The target is a bacterial KTSC domain-containing protein, possibly just one domain of it. Its binding site is a helical surface bordered by loops, and the binder is an antibody Fv.

Target sequence: MRRKPVNSASVRSIGWQDGTLEVEFVSGDVYQYFEVSEFTYAALVRSDSIGRFINTRIKPHHDFKEV

Starting binder: VH: QVQLVQSGAEVKKPGSSVKVSCKASGGSIRIYSLSWVRQAPGQGLEWMGWIDIGIGETNYAQKFQGRVIITADESSNTAYMELNSLKSEDTAVYYCAKIRFGFDDDTDYVGVDGLDIWGQGTMVTVSS VL: DIVLTQTPLSLPVSLGDQASISCRSSQSLLNSNGYTLLHWYLQKPGQSPKLLIYKVSNRFSGVPDRFSGSGSGTDFTLKISRVEAEDLGVYFCSQSDDSFRFTFGAGTKLELK

Folding the sequences together gives this model.
Amino acid sequence: MRRKPVNSASVRSIGWQDGTLEVEFVSGDVYQYFEVSEFTYAALVRSDSIGRFINTRIKPHHDFKEV
Amino acid sequence: QVQLVQSGAEVKKPGSSVKVSCKASGGSIRIYSLSWVRQAPGQGLEWMGWIDIGIGETNYAQKFQGRVIITADESSNTAYMELNSLKSEDTAVYYCAKIRFGFDDDTDYVGVDGLDIWGQGTMVTVSS
Amino acid sequence: DIVLTQTPLSLPVSLGDQASISCRSSQSLLNSNGYTLLHWYLQKPGQSPKLLIYKVSNRFSGVPDRFSGSGSGTDFTLKISRVEAEDLGVYFCSQSDDSFRFTFGAGTKLELK
């Protein structure tokens, strides 16, 4: 999945395709989160903290896998 | 590729209600924001409202506030638009359509790009 | 409430003509992110509307380069450099806002003379 770098202490890059959010963490780990709406992705991109949004709004509510 | 398939044409009496369905295929409705737009015969397009299932929100045009209810059922992958207290001027084709969100460089939300996928439309005729 | 005024409402053409359709908004369509959210749709006879141009000048996927959009502020134009039979139908301008609400112009019918 194509990702773009972001300004975050914990996240290196993010991307979205067909309901799958892909997150590269600064550790080098890459996770996919499933059934993420375009609306939710738009909110993530606009958030004042991408890392906090992922931890509070994505991780608790979406199935995921490490890739 | 997502497709939106709507329920068939309906004929209704004034004062009754109609519920039009919009079934998504090729993707989960949970990941889409859907708008409803109507078109009276020979007339232009009129936005009615939208739903996003992921955050559980709806938004209605002021003209339809109190008469329109937009819902979705994830298990059937289907959205619904119900219009109550029908009048003859509600005779129209009703469309569901997917909102396209715009991103700069794939990550920066910049604004909506419009409605990119439309259902085939549902003719609702209101006559006595 | 934003009002979009399209002119003309009917545009008779011959095939191969250049066509120009105007859309004027009652207020600026610039959103909080600095983008102008003015879109164009084509509705061919018996079909659903289809997105043609988004954010003033961006052609949607599969739209031929004979279609171009321009404008700024409150005045916008859709041009077709050489009208083909498949271009006949009703053209709508539309705006969207930061709450994903839409309004539409009344439409311009592009038809043969």

Every structure and outcome here is a model's prediction, untested by experiment. Residues are numbered sequentially along each chain, not by an antibody scheme. Each mutant is compared with the working design, the best so far.

## Mutant 1

Heavy-chain F101 packs against target E38 and F39, and heavy-chain F103 against target Y41 and A42. Do F101→Q and F103→Y make the binder stickier?

Result: No, less sticky, the model predicts. It cannot place the complex confidently. Both swaps add polarity to CDR-H3, which may suit this largely nonpolar patch poorly.

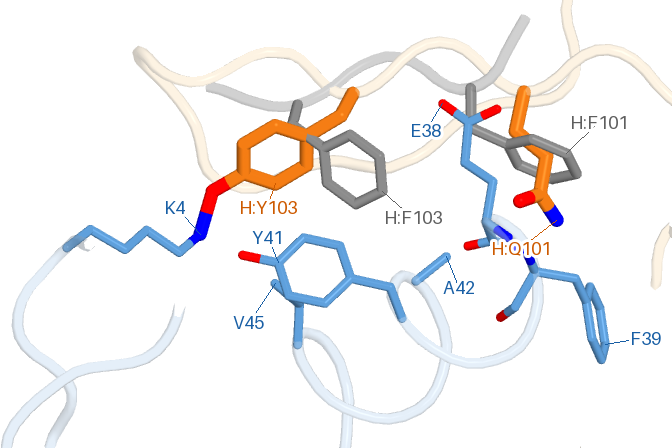
Heavy-chain F101→Q and F103→Y near target E38, F39, Y41 and A42, with old side chains gray, new ones orange and target residues blue. Only one of the repeated predictions is pictured each time, with dashes for its possible hydrogen bonds; only those that persist from model to model count as bonds in the text.

## Mutant 2

Heavy-chain I31 touches target G19, E35 and V36, with a backbone hydrogen bond to E38. Heavy-chain D106 salt-bridges target R2 and hydrogen-bonds to Y41 through backbone. How is binding affected by I31→L and D106→E?

Result: It isn't, really, in the prediction. Heavy-chain L31 keeps only target G19 and E35, and heavy-chain E106 finds no lasting partner, so the lost contacts seem dispensable.

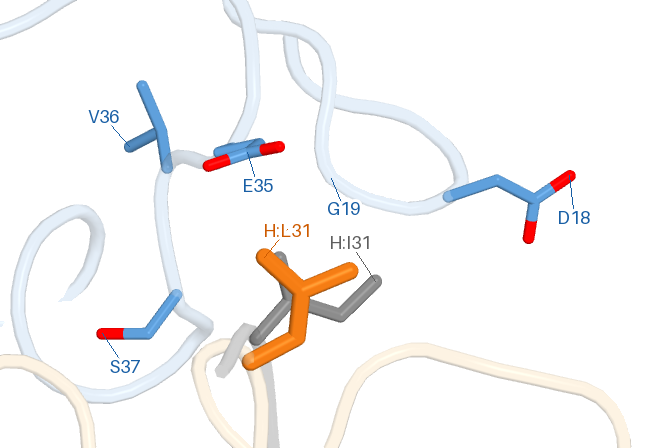
Heavy-chain I31→L near target G19, E35 and V36.

## Mutant 3

Heavy-chain R30 salt-bridges target E35, which heavy-chain I31 also touches. What is the binding outcome of R30→K with I31→L?

Result: No meaningful shift is predicted. Lysine preserves the positive charge and the salt bridge, while leucine still reaches target E35.

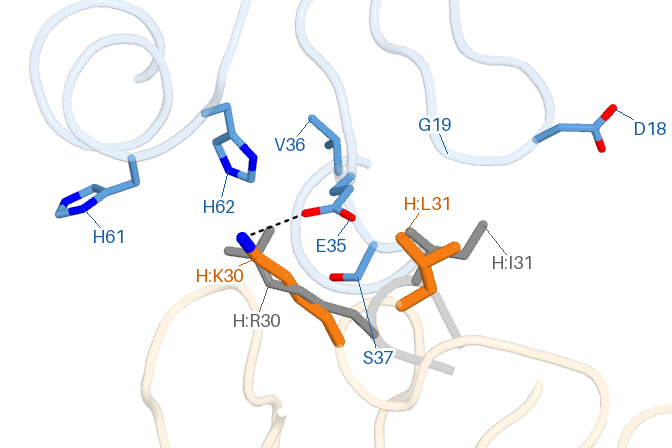
Heavy-chain R30→K and I31→L near target G19, E35 and H61.

## Mutant 4

Heavy-chain S33 grazes target F39, and heavy-chain D52 packs against it. Is complex formation favoured or disfavoured by S33→V and D52→L?

Result: Disfavoured, by prediction, with no reliable binding mode. Both swaps remove hydrogen-bonding groups, which may matter even beside an aromatic ring.

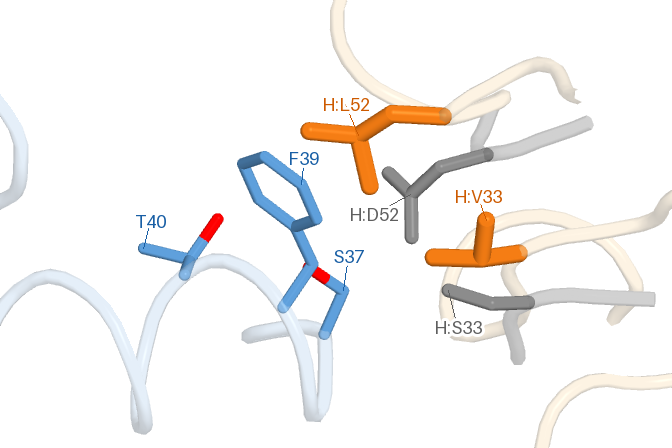
Heavy-chain S33→V and D52→L near target S37, F39 and T40.

## Mutant 5

Heavy-chain I31 rests on the target's G19 and E35 loops, and heavy-chain F103 on target Y41 and A42. Do I31→T and F103→H make the binder stickier?

Result: No, predicted to be less sticky. The pose becomes uncertain, perhaps because smaller, more polar side chains weaken the packing.

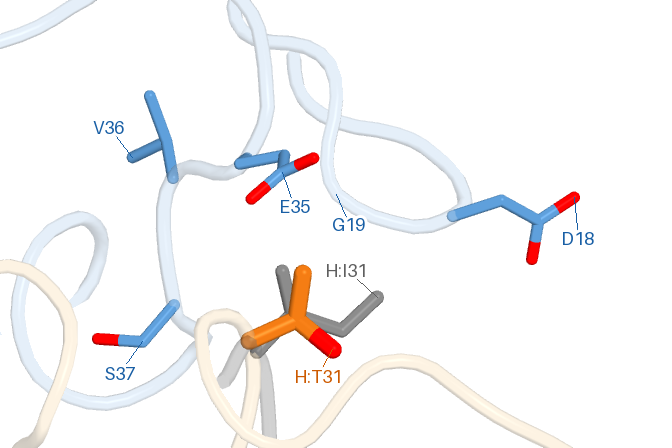
Heavy-chain I31→T near target G19, E35 and V36.

## Mutant 6

Heavy-chain F103 meets target Y41 and A42, while light-chain F100 meets target F39. How is binding affected by F103→Y and F100→L?

Result: Hardly at all, as modelled. The tyrosine keeps target Y41 and the leucine keeps F39, although heavy-chain K98 loses its salt bridge to target E38. Tyrosine's tolerance here casts suspicion on heavy-chain F101→Q in mutant 1.

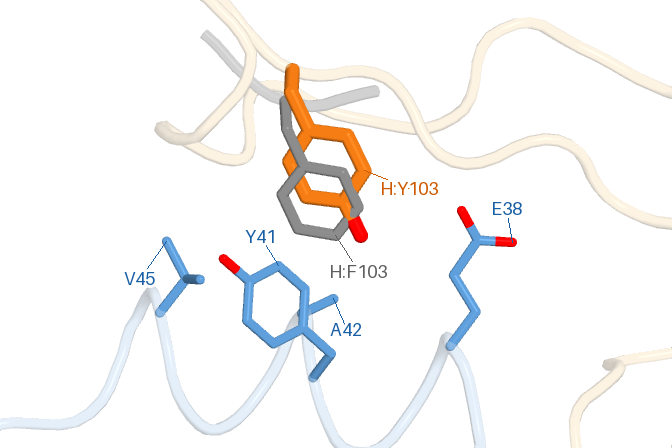
Heavy-chain F103→Y near target E38, Y41, A42 and V45.

## Mutant 7

Heavy-chain I99 brushes target E38, and heavy-chain F101 lies against target E38 and F39. What is the binding outcome of I99→G with F101→I?

Result: A predicted reduction, without a dependable pose. Glycine may loosen the base of CDR-H3, though the swaps' effects cannot be separated.

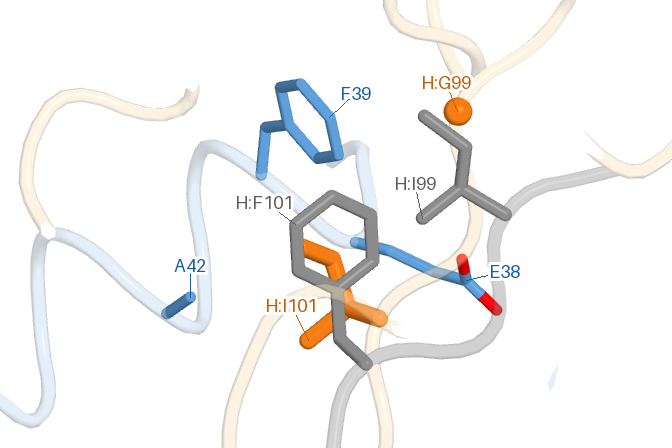
Heavy-chain I99→G and F101→I near target E38, F39 and A42.

## Mutant 8

Heavy-chain E57 skims target F39, and heavy-chain T107 packs on target K4. Is complex formation favoured or disfavoured by E57→S and T107→N?

Result: Neither; modelled formation is about unchanged. The serine still skims target F39, and the asparagine only brushes R2, K4, W16 and Y41. Both positions seem peripheral.

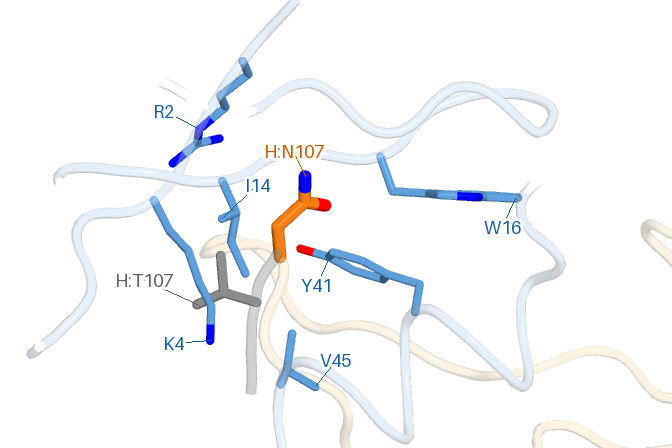
Heavy-chain T107→N near target R2, K4, W16 and Y41.

## Mutant 9

Heavy-chain I31 contacts target G19, E35 and V36, and heavy-chain F103 contacts target Y41 and A42. Do I31→G and F103→Y make the binder stickier?

Result: No, the model expects it to be less sticky, and settles on no clear pose. Since the tyrosine was tolerated before, losing the isoleucine's bulk is the likelier cause.

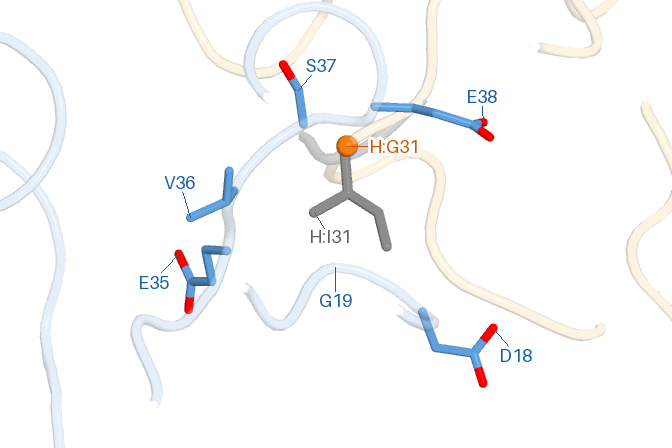
Heavy-chain I31→G near target G19, E35, V36 and E38.

## Mutant 10

Heavy-chain D52 and light-chain F100 both press on target F39. How is binding affected by D52→E and F100→G?

Result: Very little, according to the model. The glutamate keeps target F39 and hydrogen-bonds to S37, while the glycine makes no stable contact. Either the light-chain ring matters little or the new bond compensates.

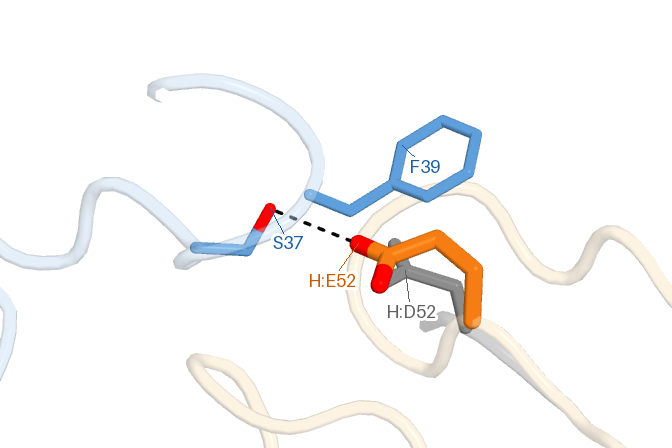
Heavy-chain D52→E near target S37 and F39.

## Mutant 11

Heavy-chain R30 pairs with target E35, and heavy-chain S33 just reaches target F39. What is the binding outcome of R30→N with S33→D?

Result: A computed reduction, with the placement left uncertain. Removing a positive charge and adding a negative one probably sits badly near acidic target E35 and E38.

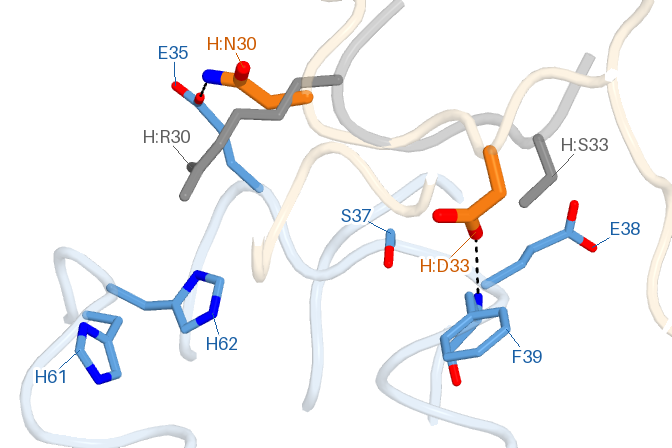
Heavy-chain R30→N and S33→D near target E35, E38 and F39.

## Mutant 12

Heavy-chain S33 grazes target F39, while heavy-chain D106 bonds to target R2 and Y41. Is complex formation favoured or disfavoured by S33→T and D106→E?

Result: Favoured, in the prediction, and both swaps enter the working design. The threonine only grazes target F39 and the glutamate has no steady partner, so their contacts do not explain the gain.

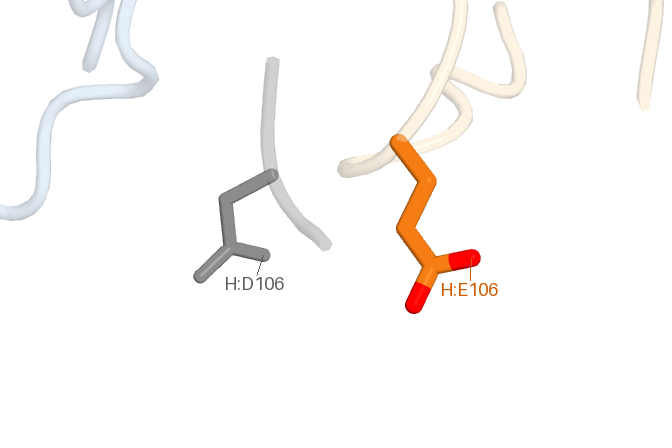
Heavy-chain D106→E, with the old binder laid onto the new pose and no target residue close enough to draw.

## Mutant 13

Heavy-chain I31 now touches target D18, G19 and E35, and heavy-chain D52 hydrogen-bonds to target S37 beside F39. Do I31→L and D52→I make the binder stickier?

Result: No, far less sticky by prediction, with no trustworthy pose. The leucine was tolerated earlier, so suspicion falls on isoleucine, whose side chain cannot hydrogen-bond to target S37.

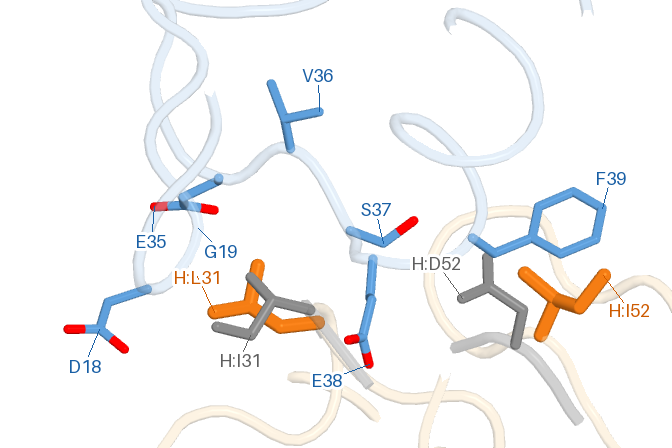
Heavy-chain I31→L and D52→I near target G19, E35, S37 and F39.

## Mutant 14

Heavy-chain T107 has a backbone hydrogen bond with target K4, and heavy-chain V110 packs on target A42 and R46. How is binding affected by T107→S and V110→T?

Result: Negatively, the model predicts. The serine packs on target K4, and heavy-chain R30 gains a hydrogen bond to target H61's backbone, but the new threonine loses hold of the helix. Its hydroxyl may suit that spot less than valine's methyl.

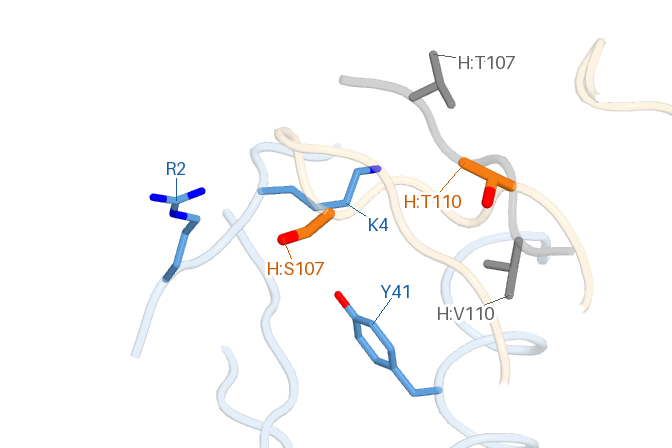
Heavy-chain T107→S and V110→T, with target R2, K4 and Y41 drawn and the old binder laid onto the new pose.

## Mutant 15

Heavy-chain I55 sits against target F39, and heavy-chain V110 against target A42 and R46. What is the binding outcome of I55→V with V110→I?

Result: A large predicted reduction, with no convincing pose. Shortening one side chain may leave a gap, while lengthening the other may crowd the helix.

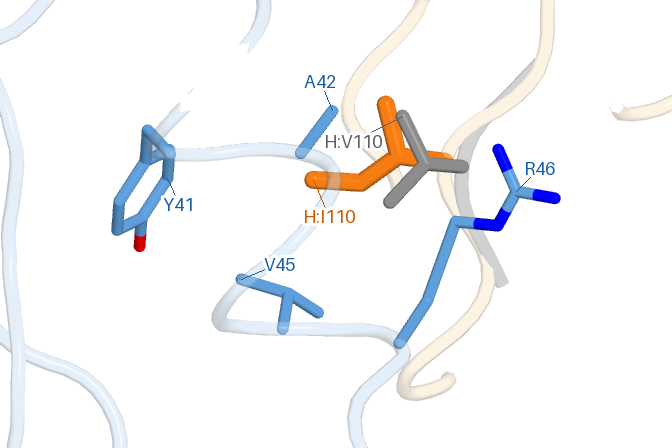
Heavy-chain V110→I near target Y41, A42, V45 and R46.

## Mutant 16

Heavy-chain I31 lies by target D18, G19 and E35, and heavy-chain F103 covers target E38, Y41, A42 and V45. Is complex formation favoured or disfavoured by I31→L and F103→G?

Result: Strongly disfavoured, as computed, and the pose is unresolved. Stripping the ring from the helix face is the likelier culprit.

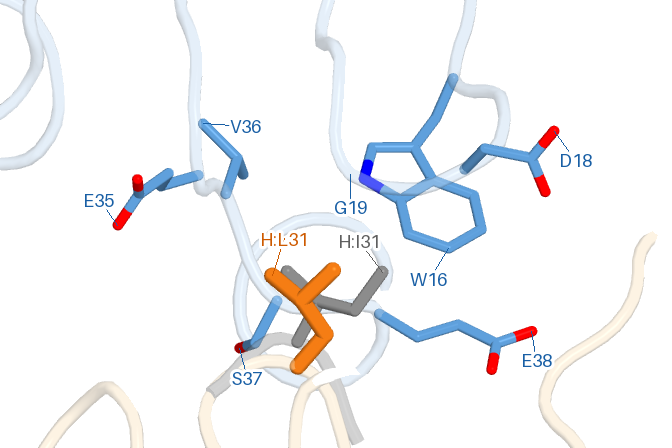
Heavy-chain I31→L near target D18, G19 and E35.

## Mutant 17

Heavy-chain I55 touches target F39, and heavy-chain F101 touches target E38, F39 and A42. Do I55→F and F101→I make the binder stickier?

Result: Yes, predicted to be stickier, and both are carried forward. The new phenylalanine spreads across target F39, T40, A43, F53 and R57, with a backbone hydrogen bond to R57. The new isoleucine retains its position's contacts and adds a backbone hydrogen bond with target E38. Broader packing plausibly helps, though neither swap is isolated.

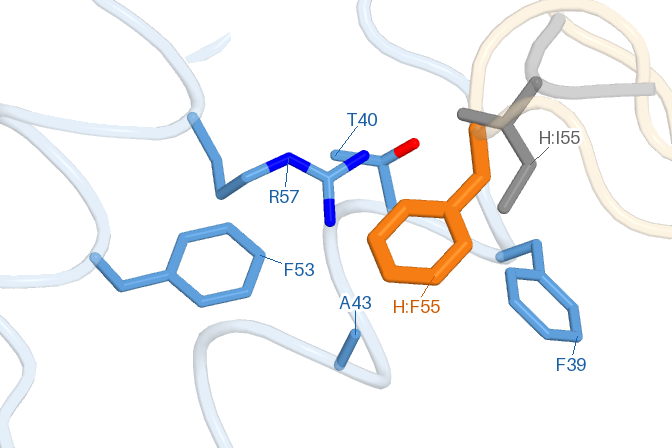
Heavy-chain I55→F near target F39, T40, A43, F53 and R57.

## Mutant 18

Heavy-chain E57 barely reaches target F39, and heavy-chain D108 salt-bridges target K4. How is binding affected by E57→K and D108→N?

Result: Positively, in the model, so both are kept. The lysine packs on target F39 and the asparagine hydrogen-bonds to K4, although heavy-chain I101 loses its bond with target E38. Shedding negative charge may help near the target's acidic residues.

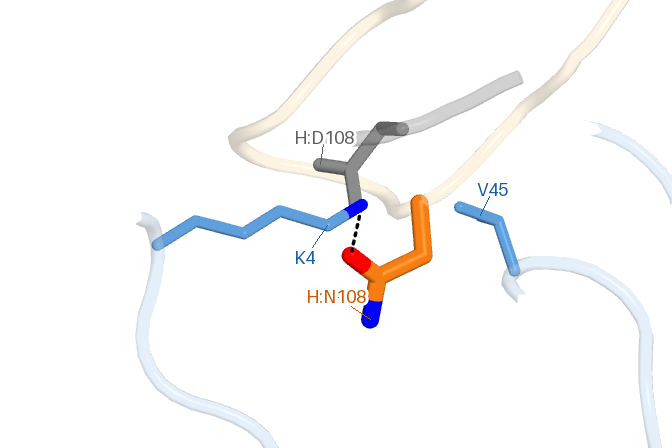
Heavy-chain D108→N near target K4 and V45.

## What the predictions favour

Mutant 18 is the overall best, carrying heavy-chain S33→T, I55→F, E57→K, F101→I, D106→E and D108→N. It is predicted to bind far better than the start, with a confidently modelled interface.

Final binder: VH: QVQLVQSGAEVKKPGSSVKVSCKASGGSIRIYTLSWVRQAPGQGLEWMGWIDIGFGKTNYAQKFQGRVIITADESSNTAYMELNSLKSEDTAVYYCAKIRIGFDDETNYVGVDGLDIWGQGTMVTVSS VL: DIVLTQTPLSLPVSLGDQASISCRSSQSLLNSNGYTLLHWYLQKPGQSPKLLIYKVSNRFSGVPDRFSGSGSGTDFTLKISRVEAEDLGVYFCSQSDDSFRFTFGAGTKLELK

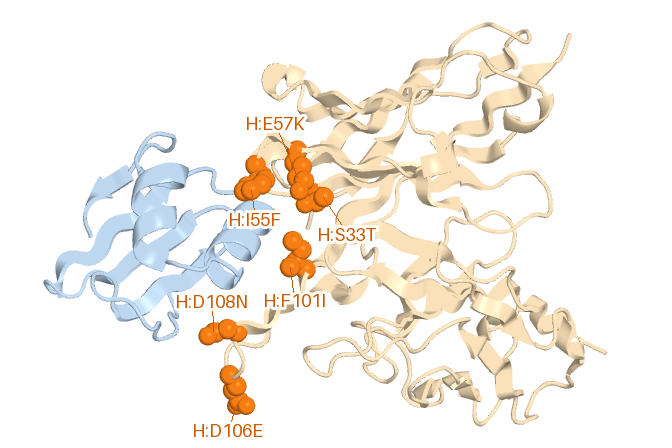
The final complex, with the target pale blue, the binder pale orange and side chains that differ from the start as orange spheres.

The predictions favour surrounding target F39 and covering its helix with nonpolar side chains: heavy-chain W50, phenylalanine at 55, isoleucine or phenylalanine at 101, phenylalanine or tyrosine at 103, and valine at 110. Light-chain 100 seems more forgiving.

Around that core, they favour a positive heavy-chain 30 for target E35, isoleucine or leucine at heavy-chain 31, and an acidic heavy-chain 52 near target S37. Heavy-chain 33 suits serine or threonine, and lysine fits at 57. Target K4 is met by heavy-chain D105 and N108.

With the caution that every swap came paired, the predictions argue against glycine at heavy-chain 31, 99 or 103, glutamine at 101, histidine at 103, nonpolar side chains at 52, a shorter one at 55, and extra negative charge near target E35 and E38.